The target is a dihydroneopterin aldolase/epimerase domain-containing protein from Bacteria candidate phyla.

Target sequence: MLTISGIKLYTNIGISEEERKEKREIDADVSIDADNFVDLKEVYSLIKDTVEGSAYTLIEDVAKRLLSVLVDVYKPNTLTVKVRKPNPPIGGRVDYIECELVYRGDTKTPNL

Starting nanobody, numbered sequentially along the chain: EVQLVESGGGLVQAGGSLRLSCVASGIDIDSRAMAWYRQPPGNERDWVATIYRKNRQYADSVKGRFTVSRDNAKNTLYLQMNSLEPEDTATYYCWDIRNEIWGQGTLVTVSS

The predicted pose of the binder on its target:
């Protein structure tokens, strides 16, 4: 099991076009369980390229895209992706909101 | 404009070898997660191999017989296919995982 926690990412994210004009900080954790050796440096680079190379509406969209790309590249037994948005505009004081997605590659073939 | 063009397919006897090529334009293949798929006649596309940086993944049916590689100077992805079997008969496609772009395909026919 390999886990990369607290990945700082800067991407154009927001519901409105105006919000998406500037890069904003989001955080991610990725846990990957694969049969083959997994290089941390490669996984980190792929996460950065995927997230910082596009614009997104919601953190759920980021999490879905990361899950899809990491599954396609690494063919893992399990994969957990958590994406967090700090200081969310929800009318109260919270540290962040989070989307968590889990992939299990038991006997399923990924849909590509 | 991203384009992927496969070549190198043909007719080969069982036990023989072929090397497929996929020339990319509009992307730098060095930094991209790429895959080979194949579609046997009358069947769905099946995953064959994936390459990202140092990571190589192979379908169980081709492990030990096929090798994926790339030549960054030519912006070309390769699939070396050895010990070919009639079951390897298919149209072979390259696939850009991030952009979700397919090539046109190249036909491989393996005779008994």
């Amino acid at each position: 099991m390999l886990t990369i926690s607290g990945i700082k990412l800067y991407t154009n994210i927001g519901i409105s076009e105006e919000e998406r004009k500037e890069k904003r900080e989001i955080d991610a954790d990725v846990s990957i369980d694969a049969d083959n050796f997994v290089d941390l440096k490669e996984v980190y680079s792929l996460i950065k390229d995927t997230v910082e190379g596009s614009a997104y509406t919601l953190i759920e969209d980021v999490a879905k895209r990361l899950l899809s790309v990491l599954v396609d590249v690494y063919k893992p037994n399990t994969l957990t992706v958590k994406v967090r948005k700090p200081n969310p505009p929800i009318g109260g004081r919270v540290d962040y909101i989070e989307c968590e997605l889990v992939y299990r590659g038991d006997t399923k073939t990924p849909n590509l | 404009e991203v384009q992927l063009v496969e070549s190198g397919g043909g007719l080969v006897q069982a036990g023989g070898s072929l090397r497929l090529s996929c020339v990319a334009s509009g992307i730098d293949i060095d930094s991209r997660a790429m895959a080979w798929y194949r579609q046997p006649p009358g069947n769905e596309r099946d995953w064959v191999a994936t390459i990202y940086r140092k990571n190589r993944q192979y379908a169980d049916s081709v492990k030990g017989r096929f090798t994926v590689s790339r030549d960054n100077a030519k912006n070309t992805l390769y699939l070396q296919m050895n010990s070919l079997e009639p079951e390897d008969t298919a149209t072979y496609y390259c696939w850009d995982i991030r952009n979700e772009i397919w090539g046109q395909g190249t036909l491989v026919t393996v005779s008994s």

All structures and binding outcomes here are computational predictions, and none has been measured.

The first mutant changes the binder's tyrosine 52 to isoleucine, arginine 98 to tyrosine and glutamate 100 to leucine, and is dropped for worse predicted binding. Tyr52 originally lies against the target's Glu42, Leu46 and Val73, while Glu100 forms a salt bridge with target Arg65. The mutant has no reliable pose, and no single mutation can be blamed.

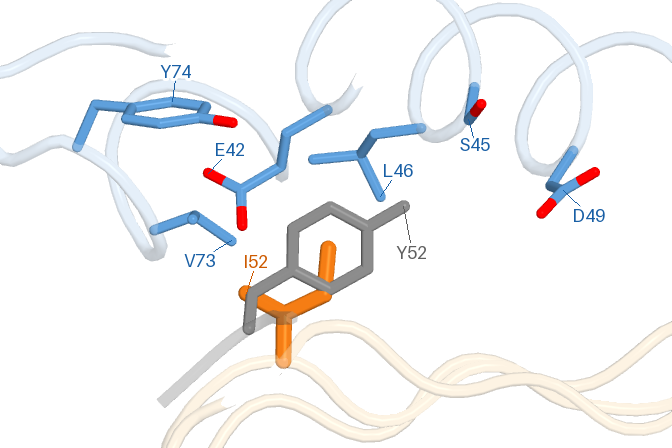
Tyrosine 52 to isoleucine, with the old side chain gray, the new one orange and target residues, including Glu42, Leu46 and Val73, blue. In every panel, a dashed line is a polar contact in that particular model; the text follows the consensus of the predictions, so the two can differ.

The binder bearing arginine 53 to tyrosine, glutamine 57 to aspartate and arginine 98 to tryptophan is predicted to stick far worse than the starting design. The old residues meet the target's Glu42, Asn36 and Arg65, respectively. Two new rings may be hard to accommodate, but the pose is too uncertain to tell.

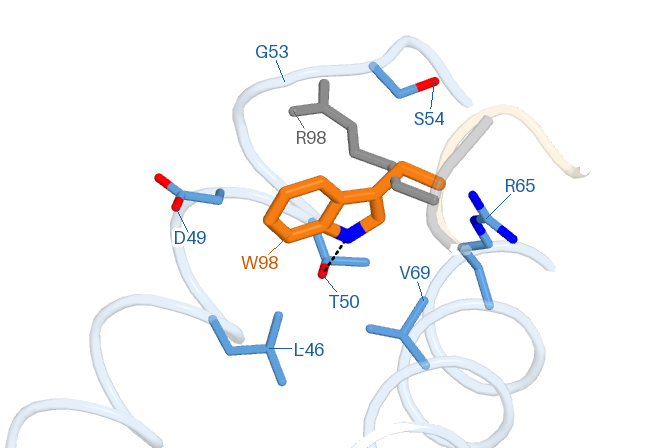
Arginine 98 to tryptophan, near target Asp49, Arg65 and Val69.

On its own, arginine 98 to valine shows better predicted binding and becomes the running best. Both residues hydrogen-bond to target Arg65 through their backbone, so the contacts don't explain the gain. Removing a positive charge near that arginine may help.

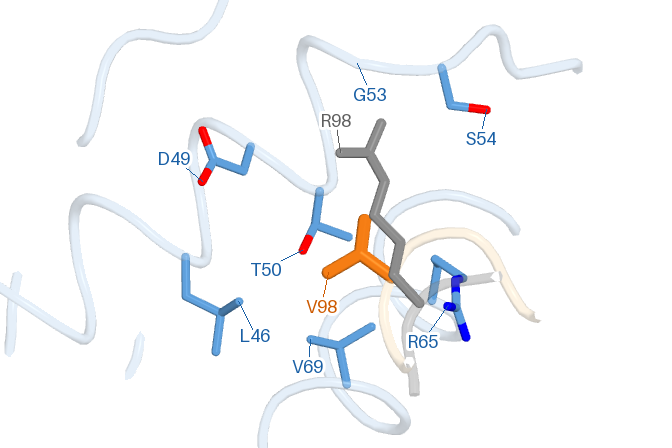
Arginine 98 to valine, near target Leu46, Arg65 and Val69.

With arginine 53 to serine, isoleucine 97 to tyrosine and valine 98 to aspartate, the binder's hold is expected to loosen. Ser53 and Tyr97 gain hydrogen bonds to the target's Glu42 and Asp72, respectively. However, position 97 loses target Val73, and binder Thr50 loses its bond to the Asp72 backbone. The new polar contacts apparently don't cover the cost.

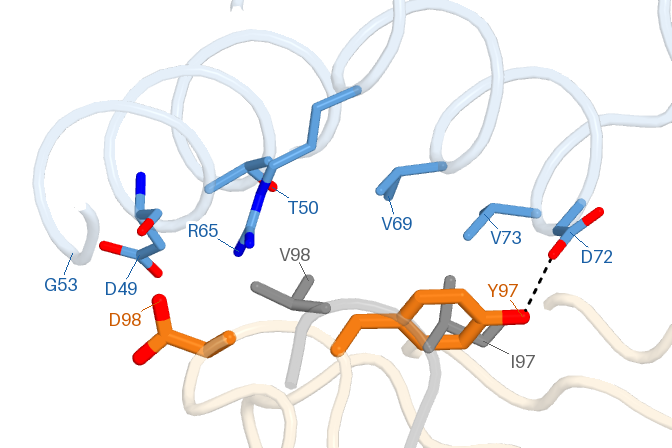
Isoleucine 97 to tyrosine and valine 98 to aspartate, with target Arg65, Asp72 and Val73.

Set against the running best, tyrosine 52 to phenylalanine is judged equivalent in modelled binding and is not kept. The ring still rests on the target's Glu42, Leu46 and Val73, although hydrogen bonds to the Glu42 and Leu46 backbone disappear. This suggests that the ring matters more than its hydroxyl.

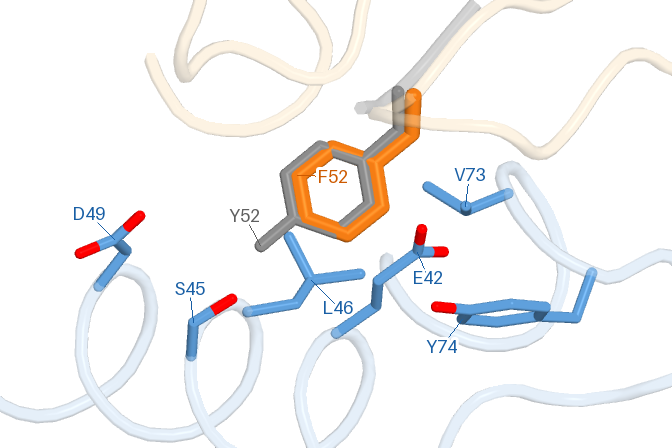
Tyrosine 52 to phenylalanine, with target Glu42, Leu46 and Val73.

Once asparagine 55 changes to aspartate, the nanobody becomes a weaker binder in the prediction. Asn55 sits against target Tyr74, whereas aspartate only grazes that residue and target Glu42. Repulsion between the two acids is a plausible cause.

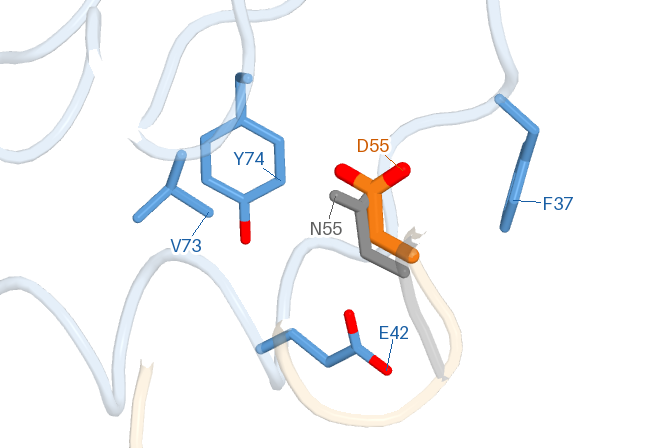
Asparagine 55 to aspartate, near target Glu42 and Tyr74.

The threonine 50 to valine mutant is a keeper, predicted to bind better, so Val50 joins Val98 in the running best. Swapping a hydroxyl for a methyl gives up a hydrogen bond to the target's Asp72 backbone but preserves contact with its Val73, whose backbone gains a bond from binder Asn55. A nonpolar side chain of similar size seems to suit this hydrophobic neighbor.

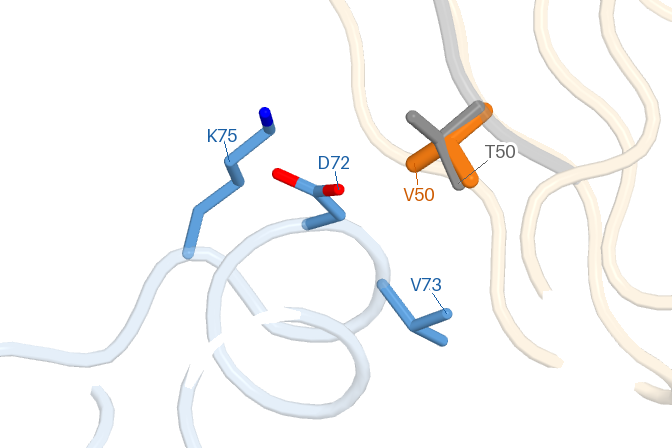
Threonine 50 to valine, with target Asp72, Val73 and Lys75.

The binder carrying valine 98 to isoleucine is computed to stick about as well as the running best, so valine stays. Isoleucine keeps the backbone bond to target Arg65 and reaches the target's Leu46 and Asp49, but binder Ile97 loses target Val73. The gain and loss may cancel.

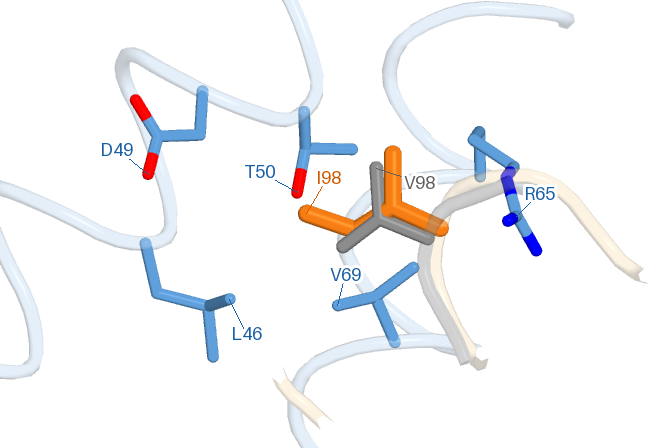
Valine 98 to isoleucine, with target Leu46, Asp49 and Arg65.

The alanine 33 to tyrosine mutant shows far poorer predicted binding. Alanine only brushes the target's Leu46 and Val73, and with tyrosine the binder cannot be placed confidently. A light contact need not mean there is room for a ring.

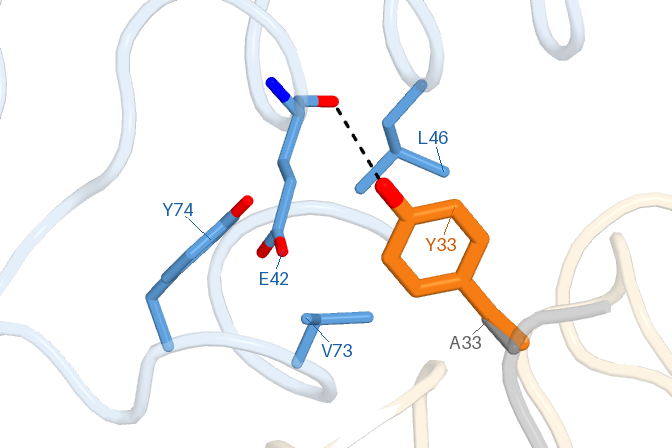
Alanine 33 to tyrosine, near target Leu46 and Val73.

When alanine 33 to methionine, valine 98 to glutamine and glutamate 100 to threonine come together, the modelled hold loosens sharply. No dependable pose emerges. Crowding at position 33 and losing the charge that pairs with target Arg65 are both possible reasons.

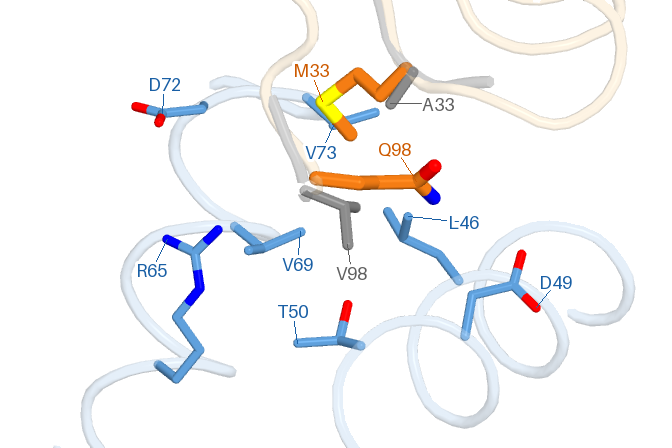
Valine 98 to glutamine and alanine 33 to methionine, laid onto the earlier design's pose beside target Leu46, Arg65 and Val73.

Compared with the running best, asparagine 99 to tyrosine comes out level in predicted binding and is left behind. Asparagine scarcely reaches target Arg65, and tyrosine finds no lasting partner, so this side chain probably contributes little.

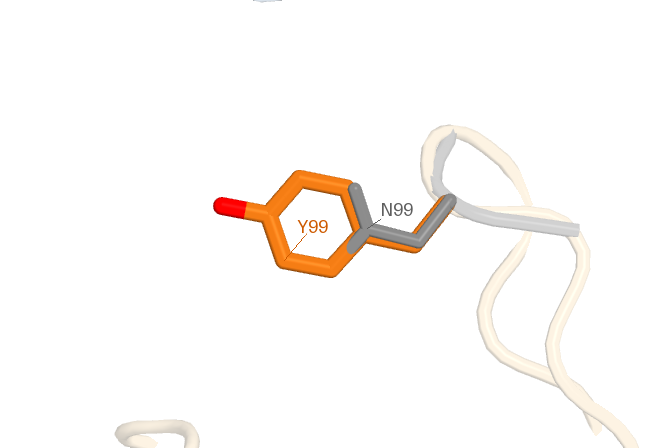
Asparagine 99 to tyrosine, with no target residue close enough to draw.

Introducing alanine 33 to leucine, tyrosine 52 to valine and glutamate 100 to lysine makes a much weaker predicted binder, with no convincing pose. Together they add bulk at 33, remove the ring that covers target Leu46 and Val73, and put a positive charge where target Arg65 had an acidic partner. Any of these could hurt.

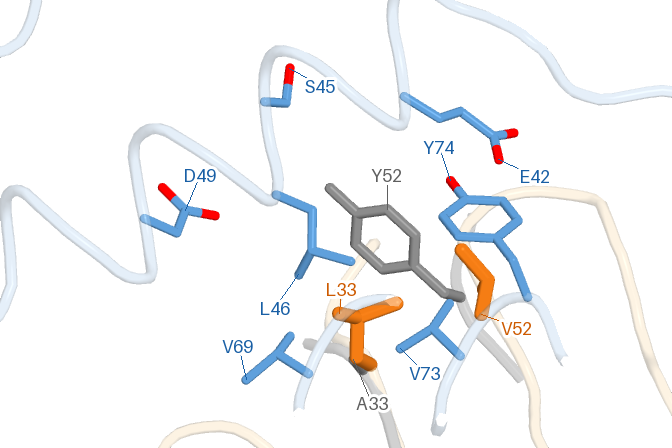
Tyrosine 52 to valine and alanine 33 to leucine, laid onto the earlier design's pose beside target Glu42, Leu46 and Val73.

The isoleucine 97 to threonine mutant is one to drop, as it is predicted to bind worse. Isoleucine spans the target's Val69, Asp72 and Val73, while threonine retains only Val69 of these. The backbone bond to target Arg65 survives, pointing to lost side-chain packing as the cause.

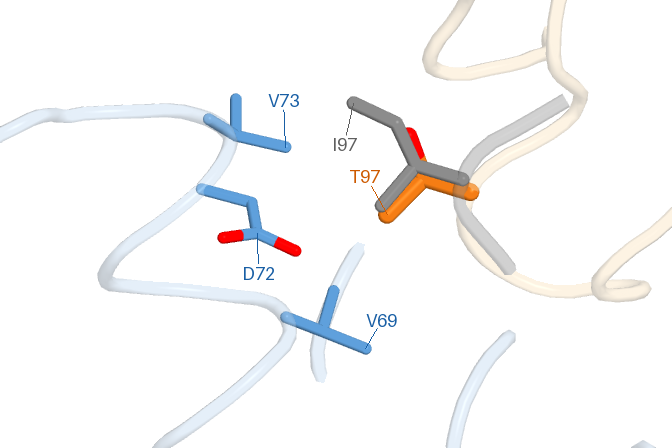
Isoleucine 97 to threonine, with target Val69, Asp72 and Val73.

The binder with valine 50 to leucine is expected to stick far worse than the running best. Leucine still touches target Val73, but the binder's Lys54, Asn55 and Gln57 lose their respective contacts with target Glu42, Tyr74 and Asn36, and Gln57 bonds to the Val73 backbone instead. The longer side chain may push the CDR2 loop out of position.

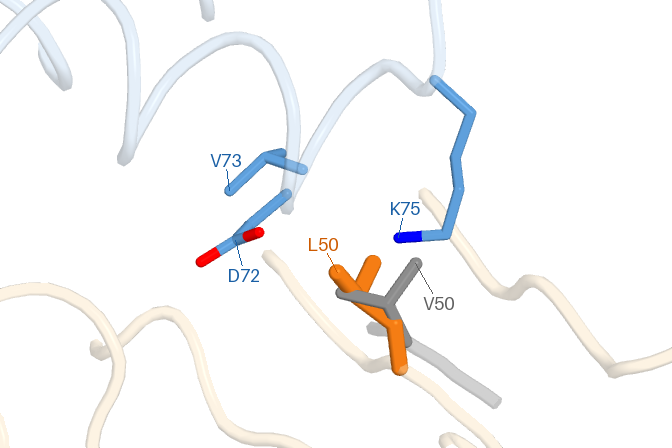
Valine 50 to leucine, with target Asp72, Val73 and Lys75.

The mutant combining arginine 53 to histidine, asparagine 55 to threonine and arginine 56 to leucine shows better computed binding, and all three carry forward. His53 keeps the contact with target Glu42. Thr55 stays against target Tyr74 and trades a hydrogen bond to the target's Val73 backbone for one to Glu42. Position 56 has no steady partner before or after. Nearby, binder Gln57 leaves target Asn36 to bond with the backbone of Val73 and Tyr74. This rearranged network may explain the gain, though no one mutation can take the credit.

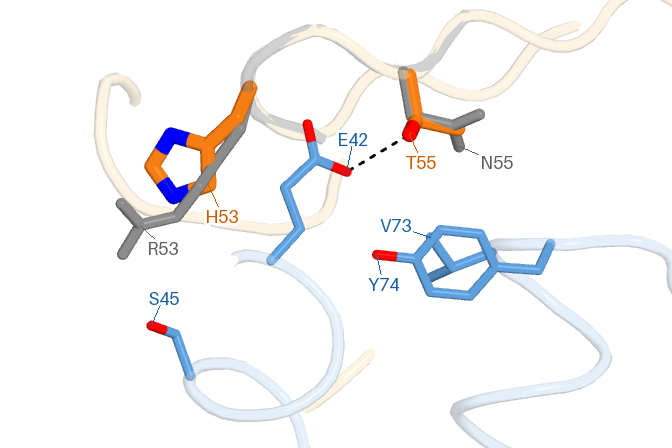
Asparagine 55 to threonine and arginine 53 to histidine, with target Glu42, Val73 and Tyr74.

With tyrosine 52 changed to lysine, the binder's grip is predicted to loosen. Lysine still lies along the target's Glu42 and Leu46 but loses the bonds to their backbone and the contact with Val73, and binder His53 slips off Glu42. New contacts from binder Lys54 to target Asp39 and binder Gln57 to target Asn36 apparently cannot replace the ring.

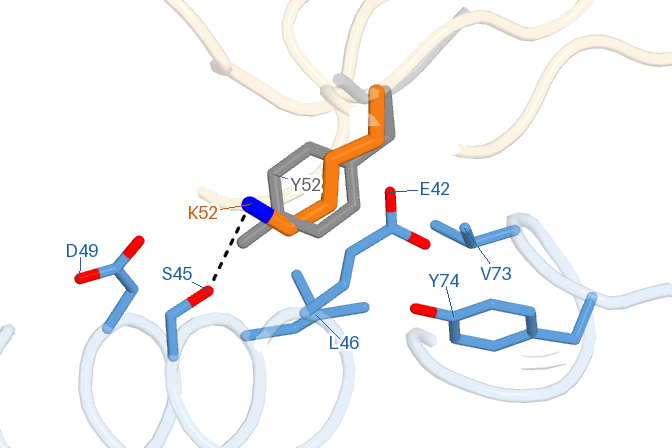
Tyrosine 52 to lysine, with target Glu42, Leu46 and Val73.

Weighed against the running best, tyrosine 52 to aspartate is judged far worse in modelled binding and yields no trustworthy pose. A short acid probably cannot cover the target's Leu46 and Val73 as tyrosine does, and target Glu42 may repel it.

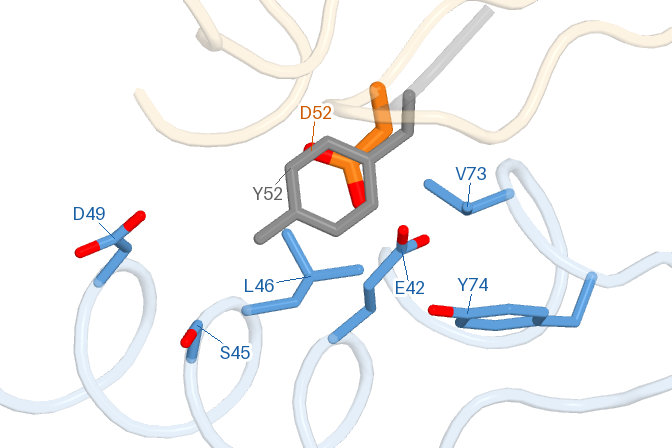
Tyrosine 52 to aspartate, near target Glu42, Leu46 and Asp49.

After tyrosine 52 to arginine, threonine 55 to asparagine and glutamine 57 to methionine, the nanobody becomes a far weaker predicted binder. Arg52 and Asn55 merely skim target Glu42, and the binder's His53 and Lys54 lose their contacts with it. Met57 rests against the target's Asn36, Tyr74 and Lys75 but lacks glutamine's hydrogen bonds. Much of the loop appears to disengage.

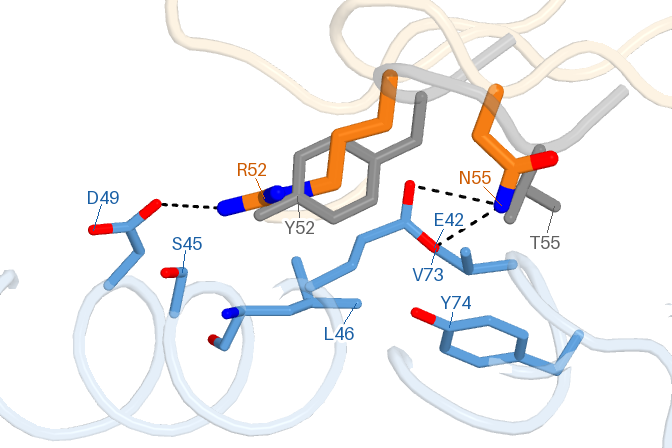
Tyrosine 52 to arginine and threonine 55 to asparagine, with target Glu42, Leu46 and Tyr74.

The best design overall carries Val50, His53, Thr55, Leu56 and Val98. Its interface is confidently modelled, and it is predicted to bind far better than the start.

Its sequence: EVQLVESGGGLVQAGGSLRLSCVASGIDIDSRAMAWYRQPPGNERDWVAVIYHKTLQYADSVKGRFTVSRDNAKNTLYLQMNSLEPEDTATYYCWDIVNEIWGQGTLVTVSS

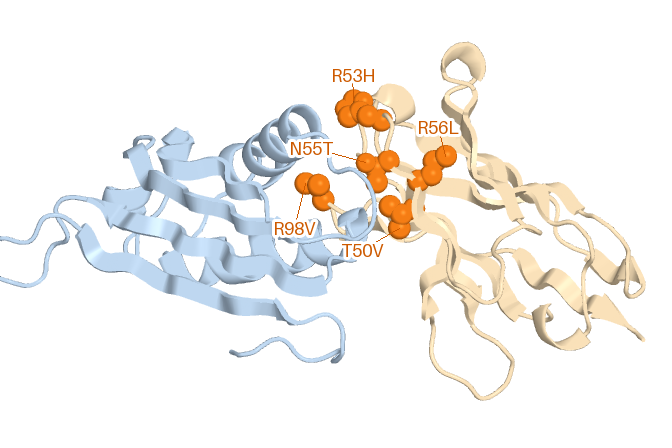
The final complex, with the target pale blue, the binder pale orange and side chains that differ from the start as orange spheres.

For this target, the predictions favor an aromatic ring at binder position 52, against the target's Glu42, Leu46 and Val73, and a hydrophobic isoleucine at 97, across its Val69, Asp72 and Val73. They prefer compact, nonpolar valine at 50, and valine or isoleucine at 98. Around this core, binder residues 53 to 55 gather at target Glu42, Gln57 hydrogen-bonds to the target backbone, and Trp47 leans on target Lys75. The binder's Lys54 and Glu100 form salt bridges with target Asp39 and Arg65, although neither was mutated alone.

The predictions argue against extra bulk at binder positions 33 and 50, a charge at 52, aspartate at 55 and a smaller, polar residue at 97. On these helices, they favor a close fit over simply adding hydrogen bonds.